A nanobody against a Burkholderia thioesterase

The target was a thioesterase from Burkholderia: MPAKRTAISMMFGKHGLVGCGRRSADEFHPEVLSTSALVGVVEEACVRAMRADIRGDQCSIGNVMHFRHLAPTPSQAEVFATATFRMFDGELYWFDVVVADAAGPVASGSHARSIVERSAIGFKTG

The starting binder was a 120-residue nanobody: QVQLVESGGGLVQAGGSLRLSCAASGSISRILYFGWYRQAPGKQRELVAAIVGEDVIIYGDFVKGRFTISRGNAKNTVYLQMNSLSVEDTAVYYCAAILLTGDGYISQYWGQGTQVTVSS

Predicted complex (target, then binder):
Amino acid sequence: MPAKRTAISMMFGKHGLVGCGRRSADEFHPEVLSTSALVGVVEEACVRAMRADIRGDQCSIGNVMHFRHLAPTPSQAEVFATATFRMFDGELYWFDVVVADAAGPVASGSHARSIVERSAIGFKTG
Amino acid sequence: QVQLVESGGGLVQAGGSLRLSCAASGSISRILYFGWYRQAPGKQRELVAAIVGEDVIIYGDFVKGRFTISRGNAKNTVYLQMNSLSVEDTAVYYCAAILLTGDGYISQYWGQGTQVTVSS
């Protein structure tokens, strides 16, 4: 059984940043966290929620992401993500997810993952 | 339909205390985020306190130590106990939530805001 709730916090440097428009030498564009960086935070929270229930020869893989990016987050801001286990539907483990920063909600949605054998996902080369 | 209903705002002297409450009503399956924000004239809206999920509590840097957020026994009510108030705490205080509703949707909801005014 996945942990009922897992919370993580993360700070992003410039590596996770994207502007919502083009940058030019003569325009100011505030740096904000990208939607993809926030999806990564959500995935990490869900991965951690499942960690205790996954054997060493297994891993989880992401299958579904329903994600609404609600507000920009300035560069260098700390974000807090929670994943709350909702249910197992017979195939996937579903989580309700929220990301927040010091200004409020940043993103919300749901994420679903499955548990697979590591050998089944094709990482064999050695 | 979901509603957030706020109470407890008003006028208070510096050094005093107020307790804000916010009740969420409607067809609610789970509260994913429940908390308080404020906005003073000419300033950006800022987090005061929030409960993320069931028990993760976040406070804004400016209110750490003086304010306490808590959830009521019914779970659909959130409180903000504000102590040692100063003039800088004068603002409109908003209740906000992210809810999983009975129809399976996750949405963000805001209260109308309540004025807190701290006199010197």

The site was a stretch of the target's beta sheet and an adjoining loop at Ala102 and Ala103. Its largely apolar surface, including Phe80, Val98, Ala100 and Pro105, was bordered by the charged Arg5, Arg86 and Asp96. The nanobody met the strands with all three CDRs and the loop with framework residues Tyr37 and Leu47. Numbering is sequential along each chain and follows no antibody scheme.

All structures and outcomes were computed rather than measured, with each effect judged by comparing predicted interfaces. Each candidate was built on, and compared with, the best design so far, the incumbent.

When isoleucine 58 to tyrosine in CDR2 and glutamine 108 to phenylalanine in CDR3 were introduced into the starting design, predicted binding improved. Tyr58 kept the contact with target Phe80 and added a hydrogen bond to Thr82. Where the glutamine had met only target Pro105, Phe108 also reached Leu70, Val106, Ala107 and Ser108. The pose shifted too, bringing binder Arg45 into a hydrogen bond with the backbone of target Ala103 and moving binder Arg30 from target Thr84 and Phe85 toward Arg86. Neither mutation could be credited alone, and both were carried forward.

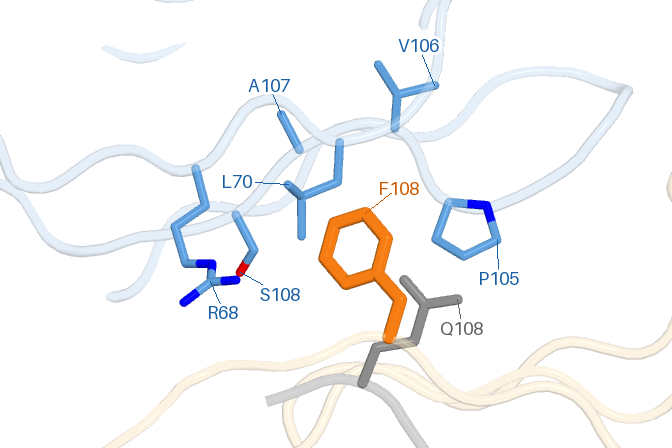
Glutamine 108 (gray) to phenylalanine (orange), with target Arg68, Leu70 and Pro105 through Ser108 (blue). The close-ups each come from a single predicted structure, whose polar contacts are dashed; the text follows the consensus of the predictions, so the two can differ.

Binding-wise, the candidate with valine 52 to aspartate in CDR2 and phenylalanine 108 to methionine was predicted to be severely impaired. Val52 had rested against target Thr82 and Val98, its backbone hydrogen-bonded to Arg5. No reliable pose emerged for the variant. Burying a carboxylate there could be costly, though the methionine may have contributed.

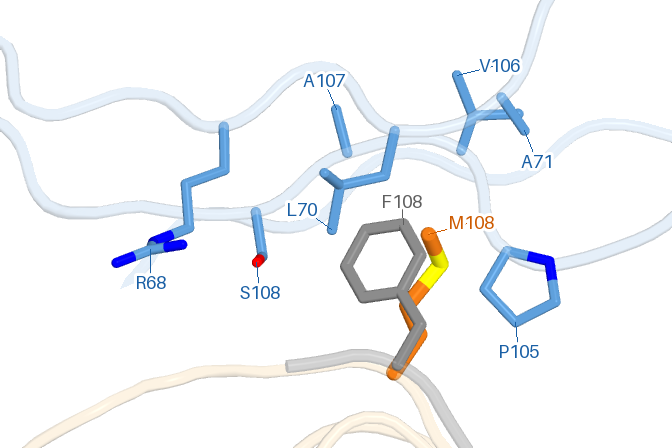
Phenylalanine 108 to methionine, with target Leu70, Ala71 and Pro105 through Ser108.

In this binder, tyrosine 58 to threonine with phenylalanine 108 to tyrosine sharply reduced predicted binding. The complex could not be modelled with confidence. Threonine may be too short to reach target Phe80 and Thr82 as Tyr58 had, and the new hydroxyl at 108 may have lacked a partner.

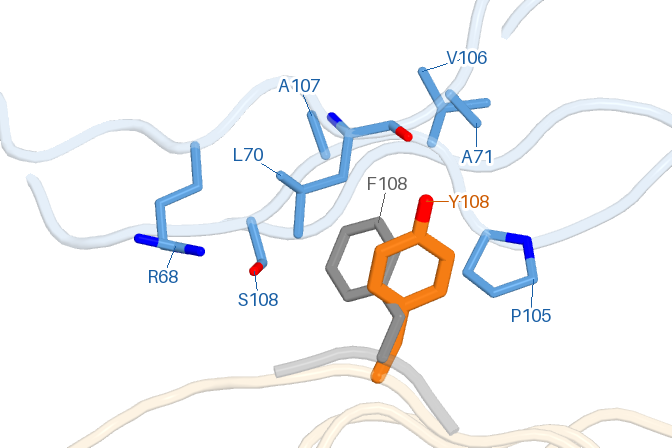
Phenylalanine 108 to tyrosine, with target Arg68, Leu70 and Pro105 through Ser108.

Predicted affinity for the candidate with tyrosine 33 to methionine in CDR1 and valine 56 to threonine in CDR2 went down steeply. Tyr33 had covered target Val98, Ala100 and Pro105, and Val56 had lain against Arg5 and Thr82. Trading a rigid ring for a flexible chain, and a methyl for a hydroxyl, might have loosened both patches, but there was no dependable structure to check.

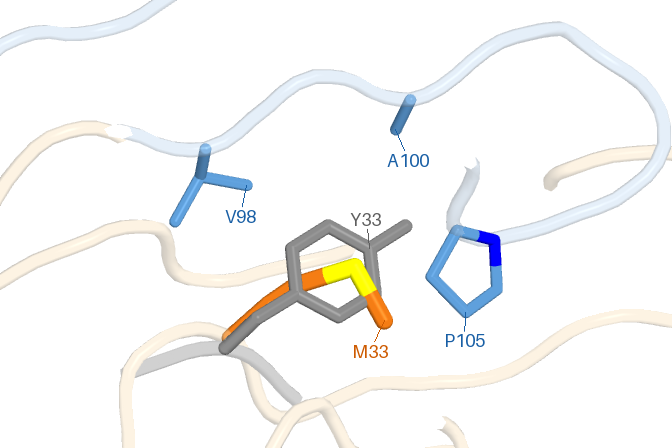
Tyrosine 33 to methionine, laid onto the earlier design's pose, with target Val98, Ala100 and Pro105.

When it came to valine 56 to isoleucine, modelled binding stayed about where it was. The larger side chain still met target Arg5 but no longer Thr82. The position apparently had room for another carbon without profiting from it, and the incumbent kept its valine.

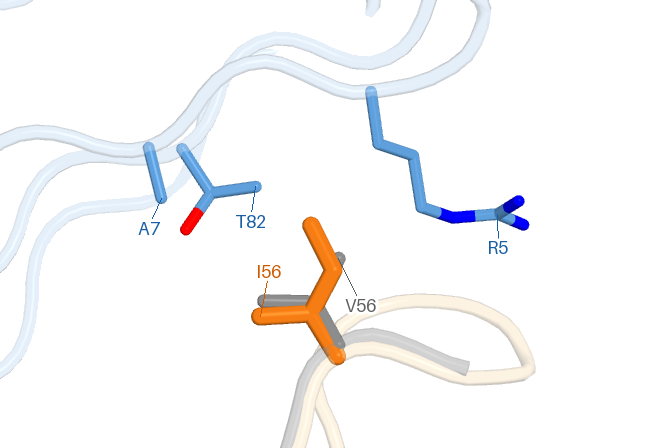
Valine 56 to isoleucine, with target Arg5, Ala7 and Thr82.

When aspartate 55 to tryptophan in CDR2 and alanine 96 to phenylalanine in CDR3 were introduced, predicted binding was greatly weakened. Binder Asp55 had formed a salt bridge with target Arg5, and binder Ala96 had sat against target Pro105. The variant found no convincing placement. Tryptophan removed the charge, and a phenyl ring may not have fitted where a methyl had.

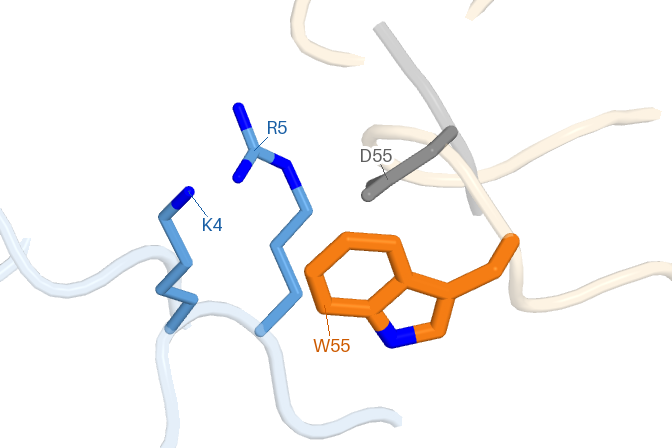
Aspartate 55 to tryptophan, with target Lys4 and Arg5.

The CDR2 candidate with glycine 53 to tyrosine and aspartate 55 to glycine was badly impaired in computed binding. Gly53 had only grazed target Arg5, the salt-bridge partner of Asp55. Besides removing that charge pair, moving a glycine could have reshaped the loop, although the pose was too uncertain to tell.

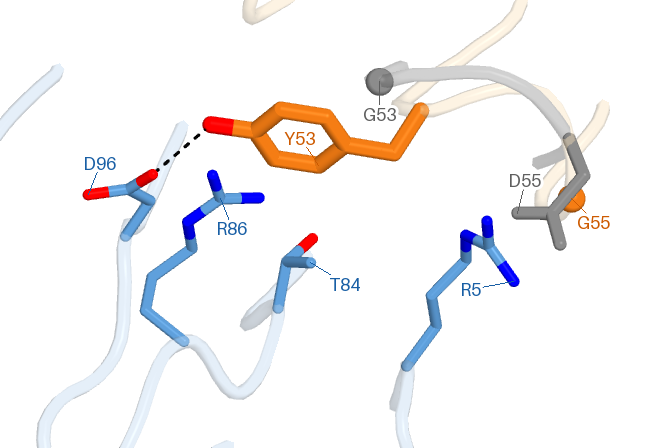
Glycine 53 to tyrosine and aspartate 55 to glycine, with target Arg5, Thr84, Arg86 and Asp96.

Tyrosine 33 to lysine together with phenylalanine 108 to valine cut predicted binding drastically. Both rings had touched target Pro105 and its neighbours, and no trustworthy complex remained. A lysine charge would be expected to sit poorly on target Val98 and Ala100, but its effect could not be separated from the valine's.

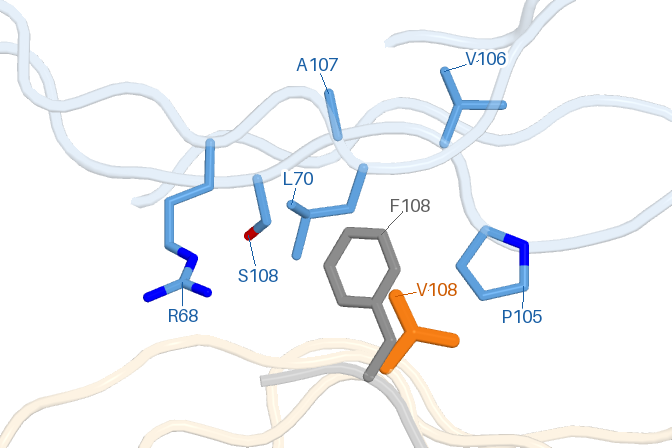
Phenylalanine 108 to valine, laid onto the earlier design's pose, with target Leu70 and Pro105 through Ser108.

Predicted affinity for the CDR2 candidate with glutamate 54 to arginine and aspartate 55 to glutamate stayed about the same. Residue 54 hardly met target Arg5 with either charge, while Glu55 lay against it without the salt bridge. Nearby contacts were both gained and lost, and the incumbent stood.

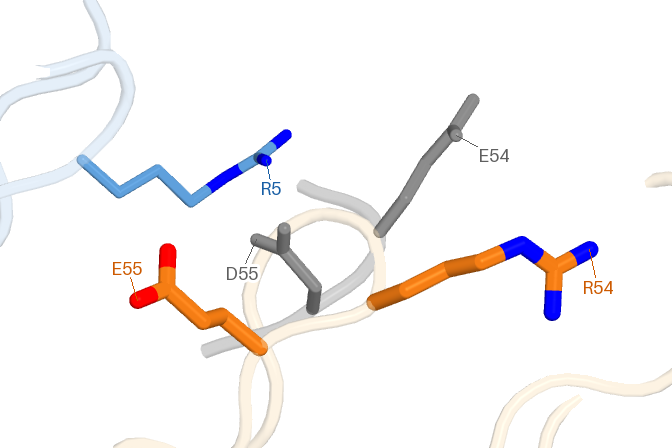
Glutamate 54 to arginine and aspartate 55 to glutamate, with target Arg5.

As for arginine 30 to histidine in CDR1 with valine 56 to aspartate, modelled binding got far worse. Arg30 had made a salt bridge to target Asp96, which a shorter, mostly neutral histidine would struggle to keep. The aspartate put a charge where Val56 had packed against target Arg5 and Thr82. Either could explain why no credible pose was found.

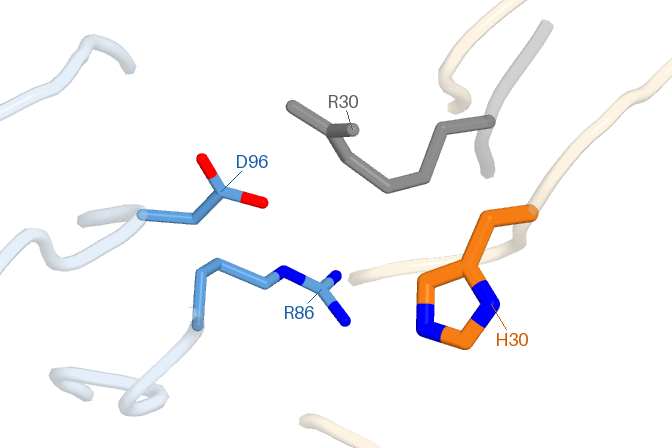
Arginine 30 to histidine, with target Arg86 and Asp96.

When aspartate 55 to glutamate was introduced alone, predicted binding improved. The salt bridge to target Arg5 gave way to a glancing contact, so the residue's own interactions did not explain the gain. Elsewhere, binder Val52 moved off target Val98 and against Arg5, binder Ile57 reached target Ala7, and binder Tyr33 and Tyr37 left target Pro105. CDR2 may simply have been better seated. The same exchanges had occurred alongside Arg54, suggesting that the arginine had offset the benefit. Glu55 was carried forward.

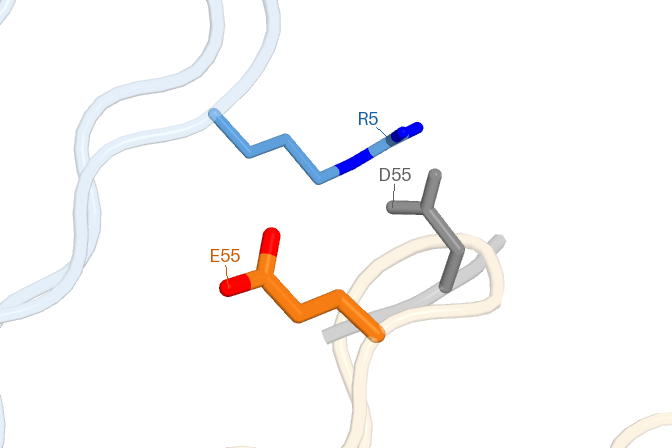
Aspartate 55 to glutamate, with target Arg5.

Binding-wise, the tyrosine 33 to leucine candidate was predicted to be heavily impaired. In the new incumbent Tyr33 rested only on target Ala100, yet replacing it left the nanobody without a reliable placement. Hydrophobicity alone appeared insufficient here.

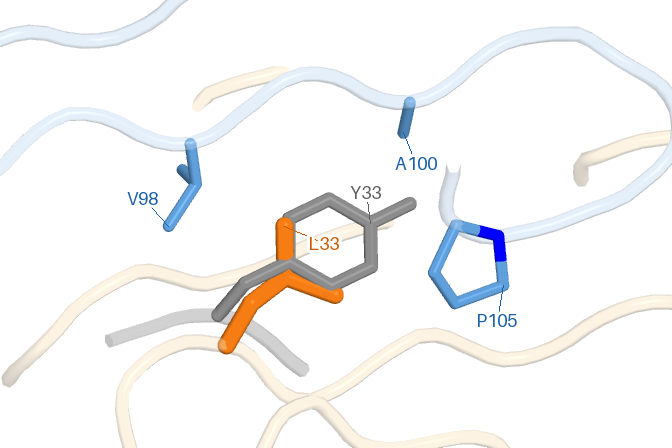
Tyrosine 33 to leucine, with target Val98, Ala100 and Pro105.

In this binder, tyrosine 33 to histidine greatly reduced predicted binding. A smaller, more polar ring did not stand in for the one on target Ala100, and the pose was again unresolved. Tyrosine's size, shape or hydroxyl may have mattered, perhaps partly by supporting the binder's own loops.

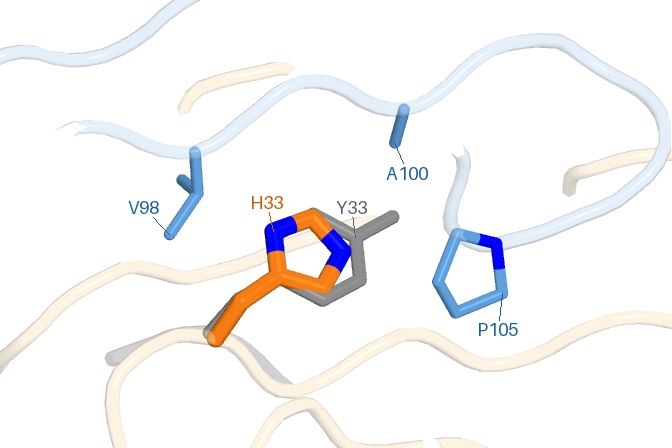
Tyrosine 33 to histidine, with target Val98, Ala100 and Pro105.

Predicted affinity for the candidate with isoleucine 57 to threonine in CDR2 and phenylalanine 108 to tyrosine fell a long way. Ile57 had packed against target Ala7, and Phe108 against Leu70 and Pro105 through Ala107. Both mutations brought hydroxyls to apolar contacts, and no firm pose resulted. Tyr108 had now appeared in two poor candidates, though never alone.

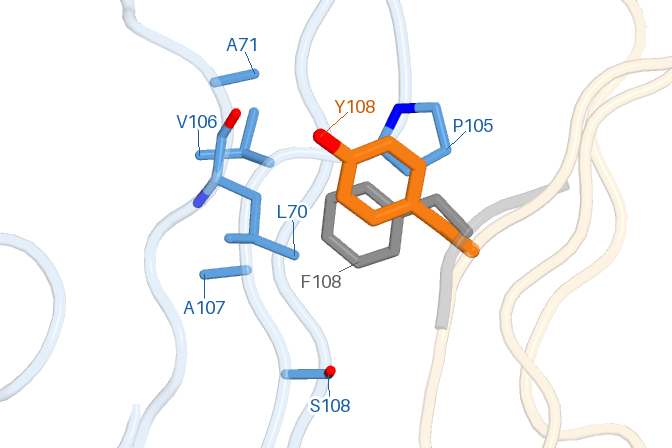
Phenylalanine 108 to tyrosine, with target Leu70, Ala71 and Pro105 through Ser108.

When it came to isoleucine 57 to leucine, modelled binding got worse. Leucine only brushed target Ala7, Phe80 and Thr82, whereas isoleucine had sat squarely on Ala7. Since the two are isomers, the position of the branch probably made the difference.

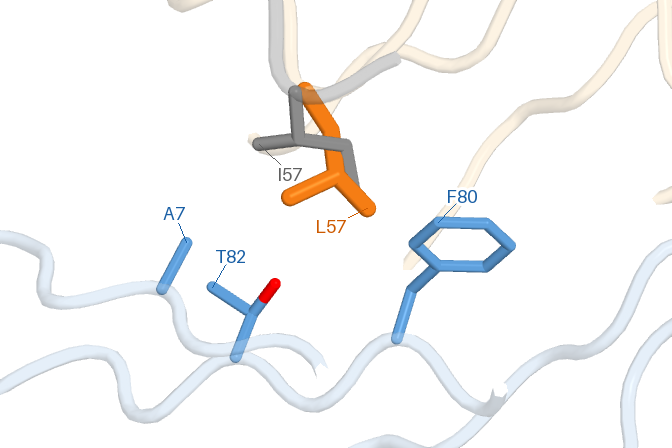
Isoleucine 57 to leucine, with target Ala7, Phe80 and Thr82.

When arginine 30 to isoleucine was introduced, predicted binding was weakened. Isoleucine lost the salt bridge to target Asp96 and merely skimmed that residue, Arg5 and Thr84. Binder Val52 also lost its backbone hydrogen bond to target Arg5. The arginine seemed worth having despite the nearby positive charge of target Arg86.

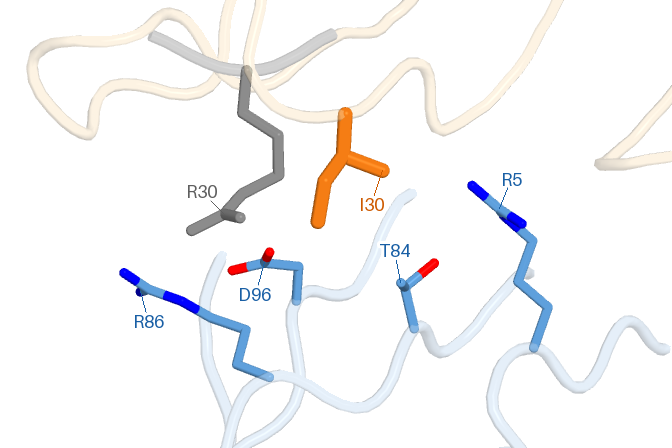
Arginine 30 to isoleucine, with target Arg5, Thr84, Arg86 and Asp96.

The CDR3 candidate with leucine 99 to alanine and phenylalanine 108 to alanine was improved in computed binding. Residue 99 made no consistent target contact before or after, and Ala108 retained only target Pro105. However, binder Tyr33 and Tyr37 regained that proline, and binder Ile106 met target Gly109. Less bulk may have let these neighbours settle closer, though the gain could not be assigned to either mutation. A ring at 108 was evidently dispensable in this setting, and both alanines were carried forward.

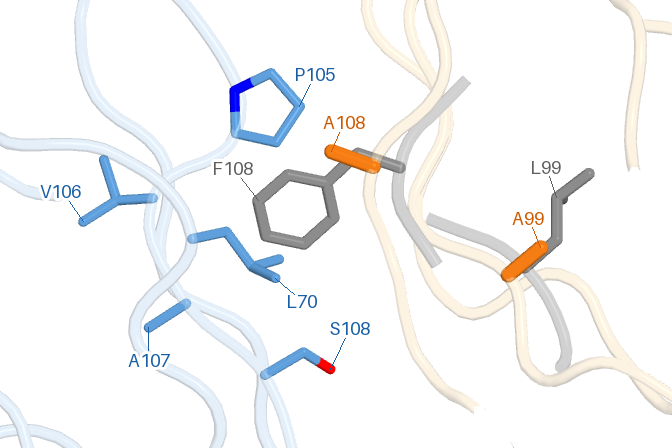
Leucine 99 to alanine and phenylalanine 108 to alanine, with target Leu70 and Pro105 through Ser108.

In this binder, arginine 30 to aspartate with tyrosine 58 to methionine strongly reduced predicted binding. Asp30 made no lasting contact, plausibly because target Asp96, formerly a salt-bridge partner, now repelled it. Met58 still touched target Phe80, but binder Leu47 lost that ring, and binder Tyr37 lost its hydrogen bond to the backbone of target Asp101. Both mutations may have contributed, and neither was kept.

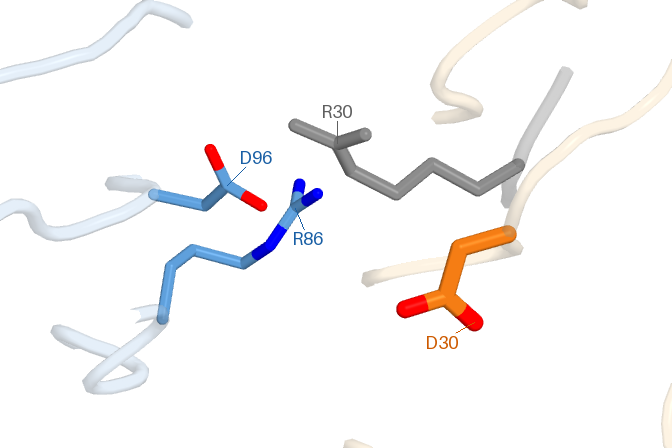
Arginine 30 to aspartate, with target Arg86 and Asp96.

The best design overall differed from the start by aspartate 55 to glutamate, isoleucine 58 to tyrosine, leucine 99 to alanine and glutamine 108 to alanine. It was predicted to bind far better than the start, with moderate confidence in the modelled interface.

Its sequence was: QVQLVESGGGLVQAGGSLRLSCAASGSISRILYFGWYRQAPGKQRELVAAIVGEEVIYYGDFVKGRFTISRGNAKNTVYLQMNSLSVEDTAVYYCAAIALTGDGYISAYWGQGTQVTVSS

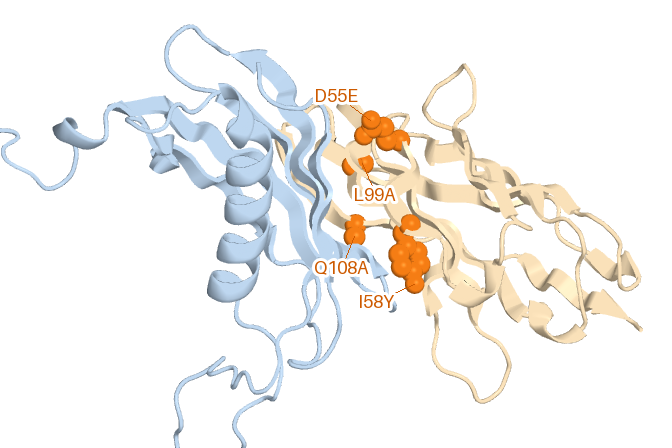
The whole final complex, with the target pale blue, the binder pale orange and the side chains that differ from the start as orange spheres.

Taken together, the predictions favored a binder that covered the target's apolar patch around Val98, Ala100 and Pro105 with Tyr33, Ile98 and Trp110, alongside small alanines at 96 and 108. The framework held the neighbouring target loop, with Tyr37, Arg45 and Leu47 hydrogen-bonding to its backbone. In CDR2, the favored residues were tyrosine at 58 against target Phe80, isoleucine over leucine at 57, valine at 52, valine or isoleucine at 56, and glutamate at 55 beside target Arg5. Position 30 did best with a long, positive arginine reaching target Asp96.

The clearest things to avoid, on single-mutation predictions, were leucine or histidine in place of binder Tyr33, loss of the Arg30 salt bridge, and altered branching at 57. Aspartate at 30, 52 or 56, bulky rings at 53, 55 or 96, and tyrosine at 108 were also disfavored, but only as members of pairs. More contact at one position did not reliably mean better predicted binding, so each side chain was best judged by how the whole binder sat on the sheet.